Side-chain swaps in a nanobody against a FAS1-like dehydratase domain

The target is a bacterial FAS1-like dehydratase domain-containing protein.

Target sequence: MEKTITLNAITEKEVELFRKATLTEAPEFPLTFATRFRELEFALLTDLKVDIQQLLHTDQSYVYHAPLKVGDVPEITTRIKENREKRGMQFVVLETLVKSGGELKITSEAQMVIRLKQGDSP

Starting nanobody, numbered sequentially along the chain like the target: QVQLQESGGGLVQAGGSLRLSCAASGTDFSLGLYGWYRQAPGKEREFVATITSLGITNYADSVKGRFTISRDNAKNTVYLQMNSLKPEDTAVYYCAVQLYWDPSRLYWGQGTQVTVSS

The two are predicted to dock like this:
């Protein structure tokens, strides 16, 4: 299962929003901006009917192949690499590729465990 | 950090409509997955709807076609338009957000009661 979207060009306003949220000073491009590209992870999780209240996000990795900049037009593809159940747990691995101008910029991977039984939240 | 305040709940007859609002505050910036959840008496809290910062929406099967989630980024507010309400929609409705840079946390509002009479 895979989804692809093309985002609007990265704007200075959007970058500044991430700078303020992460205390990154201009003119540095905030490395945490990559978390912006998690949009399709949630779309795929909902297609899997995952209750995010039961979800434990266990790992997130980013591989930066090339820098992002204001004006880049990101094309994001997210796919399910793994979806398996074992002993009352569901294990999901999502991979995201971020391209701009045909160039791969970021590869990210999210690892998640979903409990069959709600246990912890309010 | 982020604080969420729901409003717009109340008593309504079956077939009626309500619009819930969730105002987010506490920072100048909020990029995240916003959602509505509900908890009926004696039941576990359940997913209702989510919306991403780009407006990508998802709904529970039980509310598709009747409920619409939307957001106004200028007002930092998320809405849930609830149409064709049924007695089984009676619950406390909670707004929640997961900020994109902090996946370990889900922030919750205080809840607003929705009661649908038959």
């Amino acid at each position: 299962m895979e989804k692809t979207i093309t985002l609007n060009a990265i704007t200075e306003k959007e970058v500044e929003l991430f700078r303020k949220a992460t205390l990154t000073e201009a003119p540095e491009f905030p490395l945490t901006f990559a978390t912006r590209f998690r949009e399709l992870e949630f779309a795929l999780l909902t297609d899997l009917k995952v209750d995010i209240q039961q979800l434990l996000h266990t790992d997130q990795s980013y591989v930066y192949h090339a820098p992002l900049k204001v004006g880049d037009v990101p094309e994001i593809t997210t796919r399910i690499k793994e979806n398996r159940e074992k002993r009352g747990m569901q294990f999901v691995v999502l991979e995201t590729l971020v391209k701009s101008g045909g160039e791969l910029k970021i590869t990210s991977e999210a690892q998640m465990v979903i409990r069959l039984k709600q246990g912890d939240s309010p | 950090q982020v604080q969420l305040q729901e409003s717009g709940g109340g008593l309504v007859q079956a077939g009626g409509s309500l619009r819930l609002s969730c105002a987010a505050s506490g920072t100048d910036f909020s990029l995240g997955l916003y959602g509505w959840y509900r908890q009926a008496p004696g039941k576990e809290r359940e997913f209702v709807a989510t919306i991403t910062s780009l407006g990508i929406t998802n709904y529970a099967d039980s509310v598709k076609g009747r409920f619409t989630i939307s957001r106004d980024n200028a007002k930092n507010t998320v809405y849930l338009q609830m149409n064709s309400l049924k007695p089984e929609d009676t619950a406390v409705y909670y707004c929640a957000v997961q900020l994109y840079w902090d996946p370990s946390r889900l922030y919750w509002g205080q809840g607003t009661q929705v009661t649908v009479s038959s």

All structures and outcomes come from computational prediction, and none has been checked by experiment.

Trial 1. The nanobody's CDR3 takes two swaps, W to V at position 101 and P to S at position 103. W101 rests on target A21, and P103 on target H57. The modelled interface improves, making this the best design so far. The pose shifts: V101 meets target T35, while S103 hydrogen-bonds to target R38 and H57. Binder S53 and L54 gain backbone hydrogen bonds to target E39, although binder R45 loses its bond to target Q53. A smaller residue at 101 and a polar one at 103 may seat the loop better, but their effects cannot be separated.

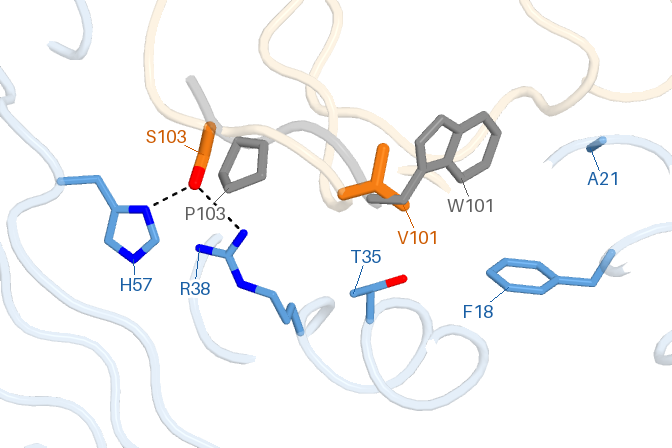
P to S at 103 and W to V at 101 near target T35, R38 and H57, with old side chains gray, new ones orange and target residues blue. These views use one predicted model apiece and draw its polar contacts as dashes; only those that persist from model to model count as bonds in the text.

Trial 2. The swaps are D to F at position 28 in CDR1 and T to N at position 52 in CDR2. D28 has no lasting contact, whereas T52 touches and hydrogen-bonds to target E39. The pair is expected to reduce affinity and is dropped. No reliable pose emerges. Asparagine may fit E39 less well than threonine, though the added phenylalanine could also be responsible.

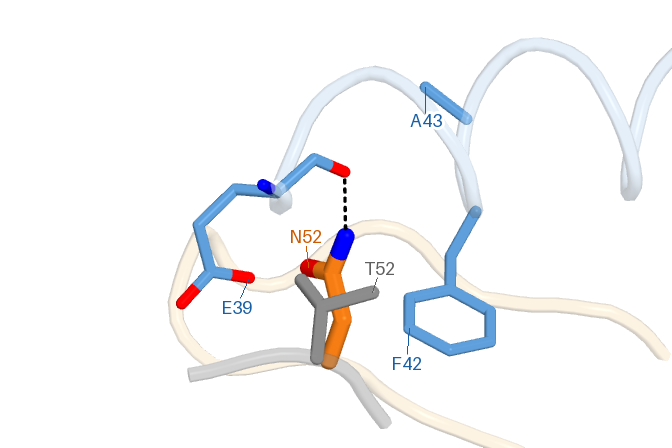
T to N at 52, with target E39, F42 and A43.

Trial 3. CDR3 changes from S to G at position 103 and from L to E at position 106. S103 bonds to target R38 and H57, and L106 lies against target I52 and Q53. The modelled interface deteriorates sharply, leaving the binder's placement uncertain. Glycine lacks a hydroxyl and glutamate brings charge to a partly nonpolar contact, so either could contribute.

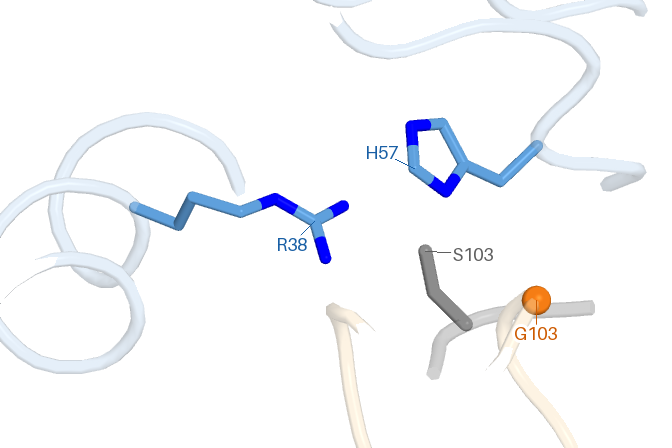
S to G at 103, with target R38 and H57.

Trial 4. A single swap, S to W at position 103, replaces the serine bonded to target R38 and H57. It is predicted to weaken binding greatly. The model settles on no clear pose, plausibly because the large indole cannot fit where a small hydroxyl makes its bonds.

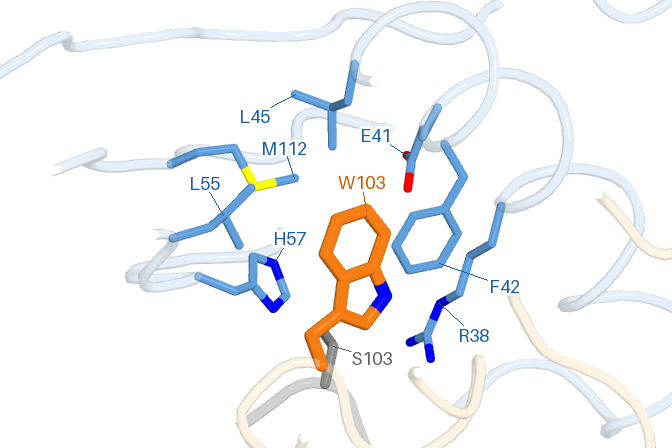
S to W at 103 among target R38, F42, L55 and H57.

Trial 5. This trial combines N to D at position 58 in CDR2 with V to L at position 101. The old residues touch target T46 and T35, respectively. Compared with the best design so far, the modelled interface deteriorates. Without a dependable pose, the added charge and the longer side chain are both possible causes.

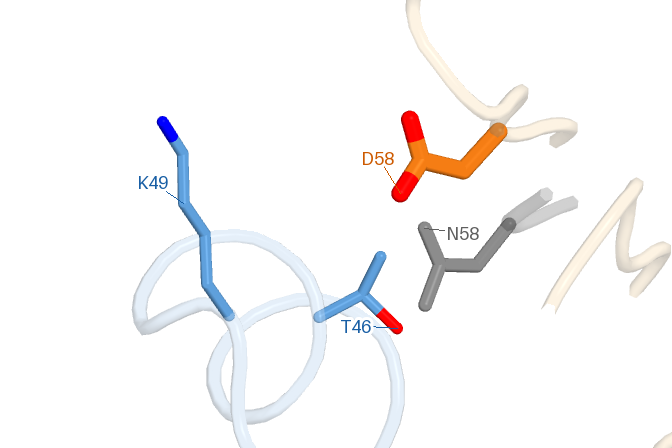
N to D at 58, with target T46 and K49.

Trial 6. In CDR1, L to S at position 33 changes a residue that leans on target F42. The swap is expected to reduce affinity. The new contacts are unresolved, but a short, polar serine probably covers the aromatic ring less well than leucine.

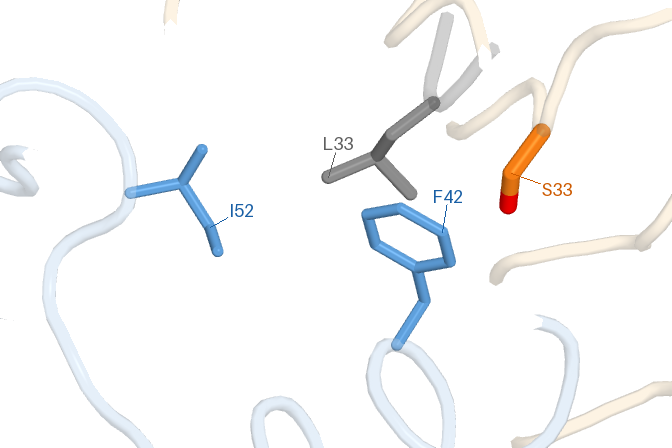
L to S at 33, with target F42 and I52.

Trial 7. The swap is Y to N at position 100 in CDR3. Y100 lies against target T35, E39 and F42, hydrogen-bonds to E39, and makes a backbone hydrogen bond with target R38. Binding is predicted to weaken severely, and the pose becomes uncertain. Asparagine can form hydrogen bonds, but probably lacks the reach and surface to replace tyrosine along this helix.

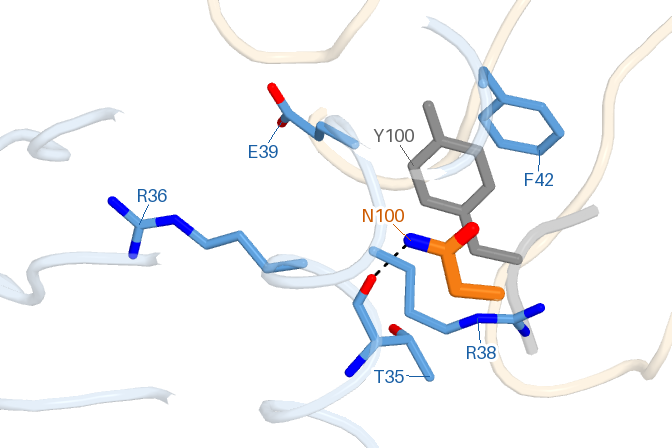
Y to N at 100, with target T35, R38, E39 and F42.

Trial 8. The same tyrosine, with its contacts from target T35 to F42, is swapped from Y to L at position 100. The modelled interface deteriorates, and no pose can be trusted. Leucine offers nonpolar bulk but no side-chain hydrogen bond to target E39, which may explain the loss.

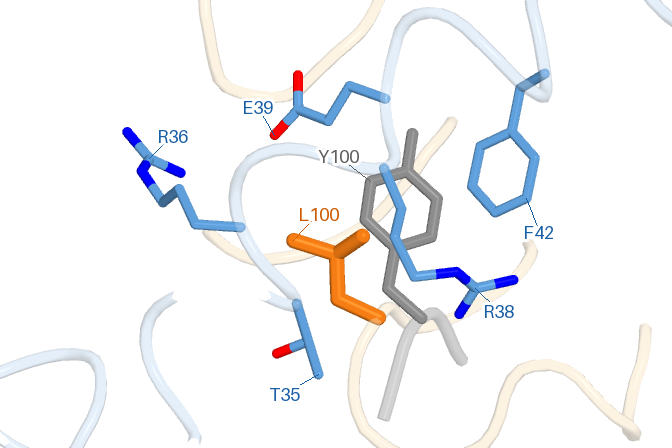
Y to L at 100, with target T35, R38, E39 and F42.

Trial 9. CDR2 receives L to P at position 54 and I to V at position 56. L54 touches target L7 and E39 and bonds to E39 through its backbone, while I56 only grazes target E39 and A43. A large reduction in affinity is expected, with no clear pose. Proline lacks a backbone NH and restricts loop shape, making it the likelier cause, although it is not tested alone.

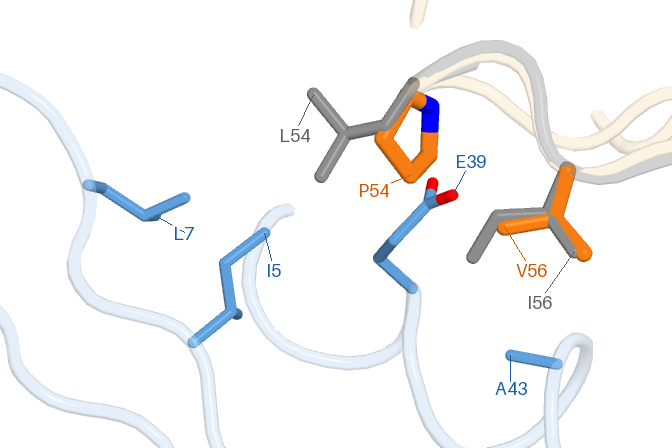
L to P at 54 and I to V at 56, overlaid on the earlier design's pose near target L7, E39 and A43.

Trial 10. The swaps are D to E at position 28, L to M at position 31, S to V at position 53 and Y to E at position 100. D28 has no steady partner, L31 touches target R36, and S53 and Y100 both bond to target E39. The modelled interface deteriorates markedly and its geometry is unresolved. Glutamate at 100 would bring negative charge near E39, a plausible cause among several.

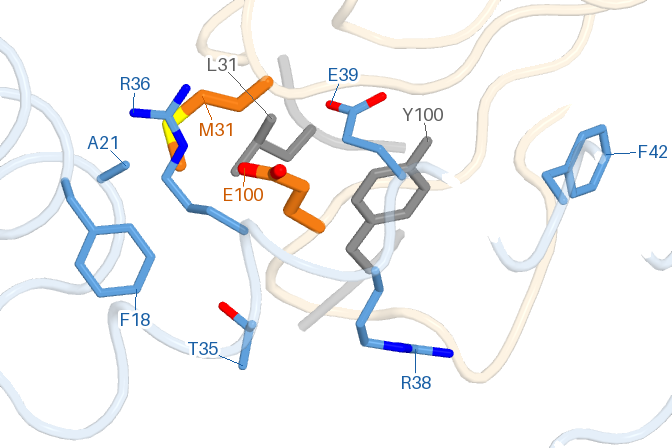
Y to E at 100 and L to M at 31, with target F18, R36, E39 and F42.

Trial 11. L to V at position 106 shortens the side chain that meets target I52 and Q53. Predicted affinity is essentially unchanged, and leucine is retained. V106 makes no lasting contact, and the backbone bond from binder S53 to target E39 disappears, but framework Y37 now reaches target I52. That contact may compensate, or position 106 may simply contribute little.

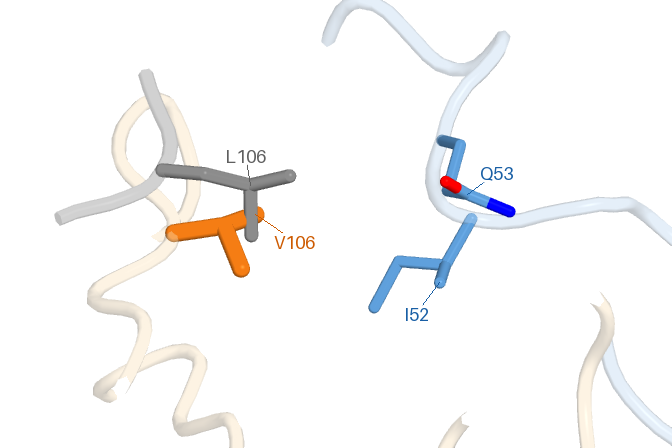
L to V at 106, with target I52 and Q53.

Trial 12. F to Y at position 29 in CDR1 accompanies N to D at position 58. F29 has no consistent contact, and N58 rests on target T46. The modelled interface holds about level, so neither swap is kept. Y29 reaches target A21 and D58 stays on T46, while binder L31 leaves target R36. Aspartate seems tolerable here, which points toward leucine at 101 as the problem in trial 5 without proving it.

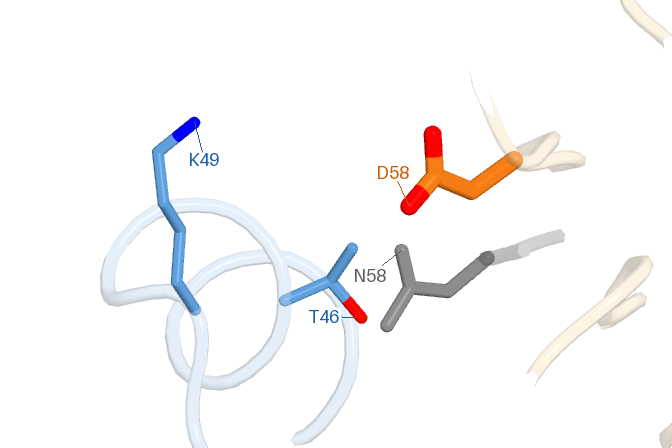
N to D at 58, with target T46 and K49.

Trial 13. CDR1 takes F to V at position 29 and L to E at position 31, and CDR2 takes S to N at position 53 and L to F at position 54. F29 lacks a steady partner, L31 touches target R36, S53 and L54 make backbone bonds to target E39, and L54 also touches target L7. The set is predicted to strengthen binding substantially and becomes the best design so far. V29 meets target F18 and A21, and E31 touches F18 and forms a salt bridge with R36. N53 and F54 preserve the backbone bonds, with F54 also reaching R36. Binder D28 gains a salt bridge to target K20. Better charge pairing and fuller packing probably help, though no single swap can be credited.

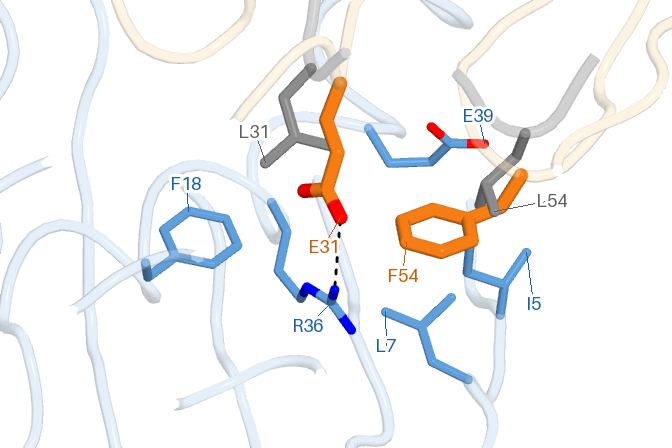
L to F at 54 and L to E at 31, with target L7, F18, R36 and E39.

Trial 14. This trial makes D to N at position 28, E to K at position 31, L to K at position 33 and Q to E at position 98 in CDR3. D28 and E31 pair with target K20 and R36, while L33 and Q98 both touch target F42. The modelled interface deteriorates steeply, without a credible pose. The swaps remove the acidic partners of K20 and R36 and put charges beside an aromatic ring, all plausibly unfavorable.

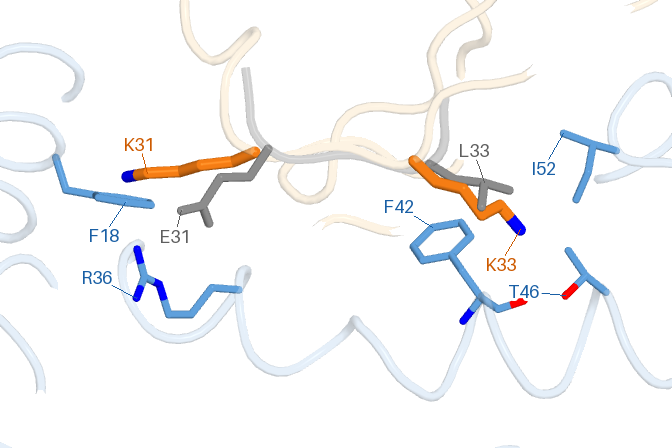
E to K at 31 and L to K at 33, overlaid on the earlier design's pose near target R36, F42 and T46.

Trial 15. Y to F at position 100 removes only the hydroxyl from the residue that spans target T35, R36, E39 and F42 and bonds to E39. The swap is expected to reduce affinity greatly. F100 keeps the packing and the backbone bond to target R38 but loses the hydrogen bond to E39. Binder N58 also loses a bond to the backbone of target T46. The hydroxyl therefore appears essential, with the ring alone insufficient.

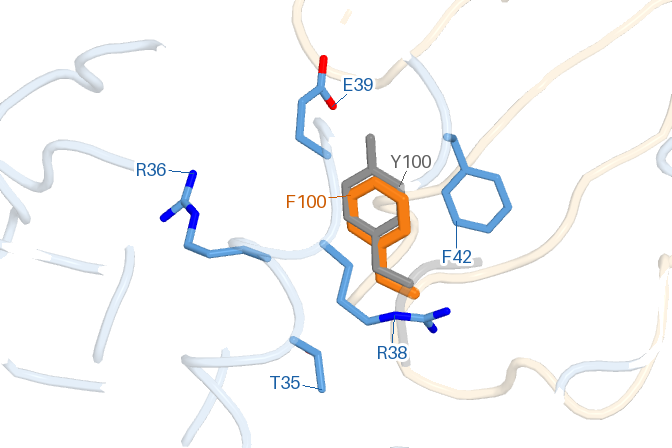
Y to F at 100, with target T35, R36, R38, E39 and F42.

Trial 16. CDR3 takes Y to F at position 100, V to G at position 101, S to Q at position 103 and S to K at position 104. Y100 bonds to target E39, V101 touches target T35, S103 bonds to target R38 and H57, and S104 has no regular contact. Predicted binding weakens sharply, and no pose stands out. Losing the tyrosine hydroxyl could suffice, so little is learned about the other swaps.

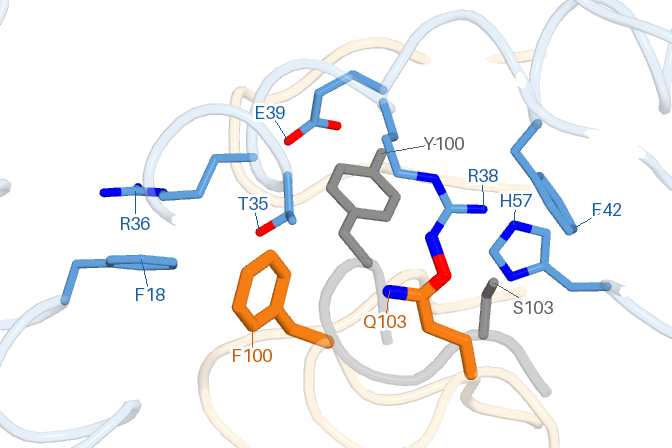
Y to F at 100 and S to Q at 103, with target R38, E39, F42 and H57.

Trial 17. The swaps are L to Y at position 33, F to N at position 54, L to Y at position 99 and Y to I at position 100. L33 touches target F42, T46 and I52, F54 touches target L7, R36 and E39, L99 brushes target R38, and Y100 bonds to E39. The modelled interface deteriorates heavily and has no dependable geometry. Replacing both aromatic residues around E39 is a likely contributor.

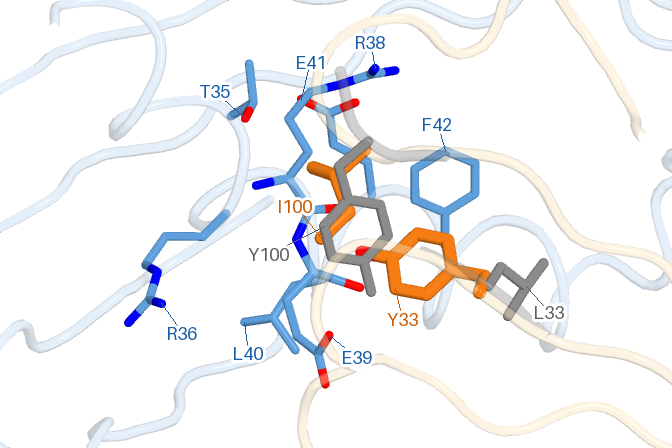
Y to I at 100 and L to Y at 33, overlaid on the earlier design's pose near target R36, E39 and F42.

Trial 18. Q to I at position 98 changes a residue lying against target F42. The swap is expected to enhance affinity and is carried forward. I98 touches the same residue, so the gain probably reflects a hydrocarbon side chain suiting the ring better than a polar amide does.

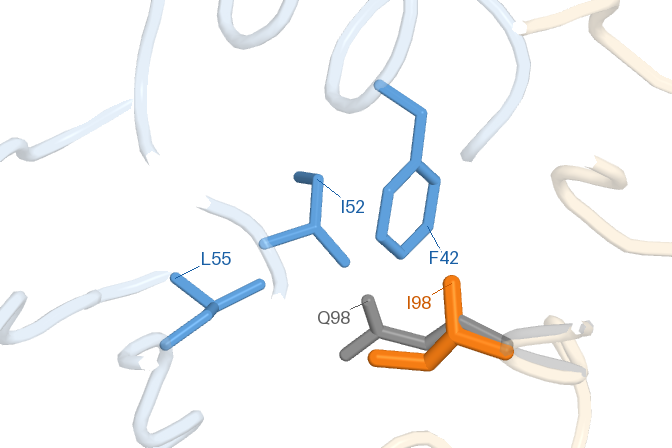
Q to I at 98, with target F42, I52 and L55.

Trial 19. This trial joins F to P at position 54, I to F at position 98, Y to A at position 100 and S to G at position 103. F54 and Y100 bond to target E39, I98 touches target F42, and S103 bonds to target R38 and H57. Binding is predicted to weaken greatly, and the pose is uncertain. Several hydrogen-bonding groups vanish together, which may explain the loss and leaves phenylalanine at 98 unassessed.

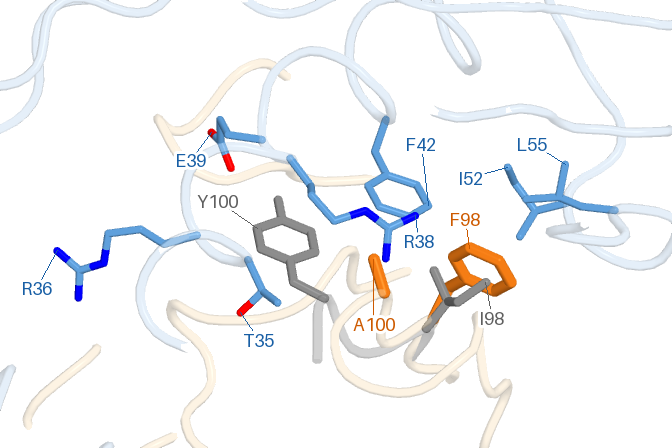
Y to A at 100 and I to F at 98, overlaid on the earlier design's pose near target R38, E39 and F42.

The best design overall comes from trial 18 and carries the swaps of trials 1, 13 and 18. Its interface is confidently modelled and greatly improved over the start.

Final sequence: QVQLQESGGGLVQAGGSLRLSCAASGTDVSEGLYGWYRQAPGKEREFVATITNFGITNYADSVKGRFTISRDNAKNTVYLQMNSLKPEDTAVYYCAVILYVDSSRLYWGQGTQVTVSS

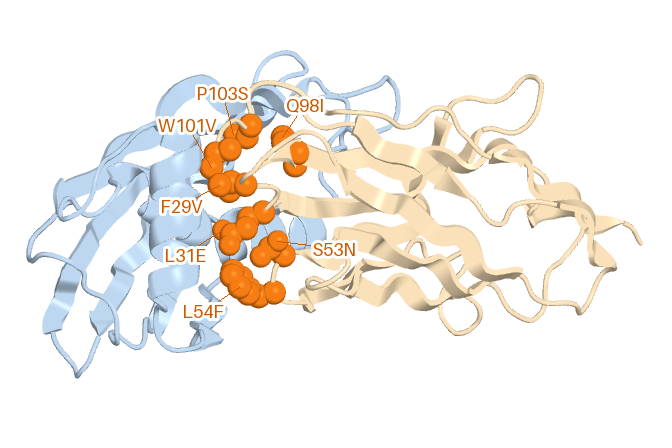
The final complex, with the target pale blue, the binder pale orange and side chains that differ from the start as orange spheres.

The predictions favor a binder centered on the target's helical surface from T35 to T46. Target E39 is best served by the hydroxyl of binder Y100, supported by T52 and the backbone at 53 and 54. Target F42 favors aliphatic neighbors, L33 and I98, and target R38 and H57 suit a small polar residue, S103. The favored design also pairs acidic D28 and E31 with target K20 and R36, and sets V29, F54 and V101 against target F18, L7 and T35, although these choices are not tested singly. Binder positions 58 and 106 appear more tolerant.

The predictions argue against replacing Y100, even with phenylalanine, and against tryptophan at 103 or serine at 33. Proline at 54, lysine at 31 and charges beside target F42 also look best avoided, on the weaker evidence of combined swaps.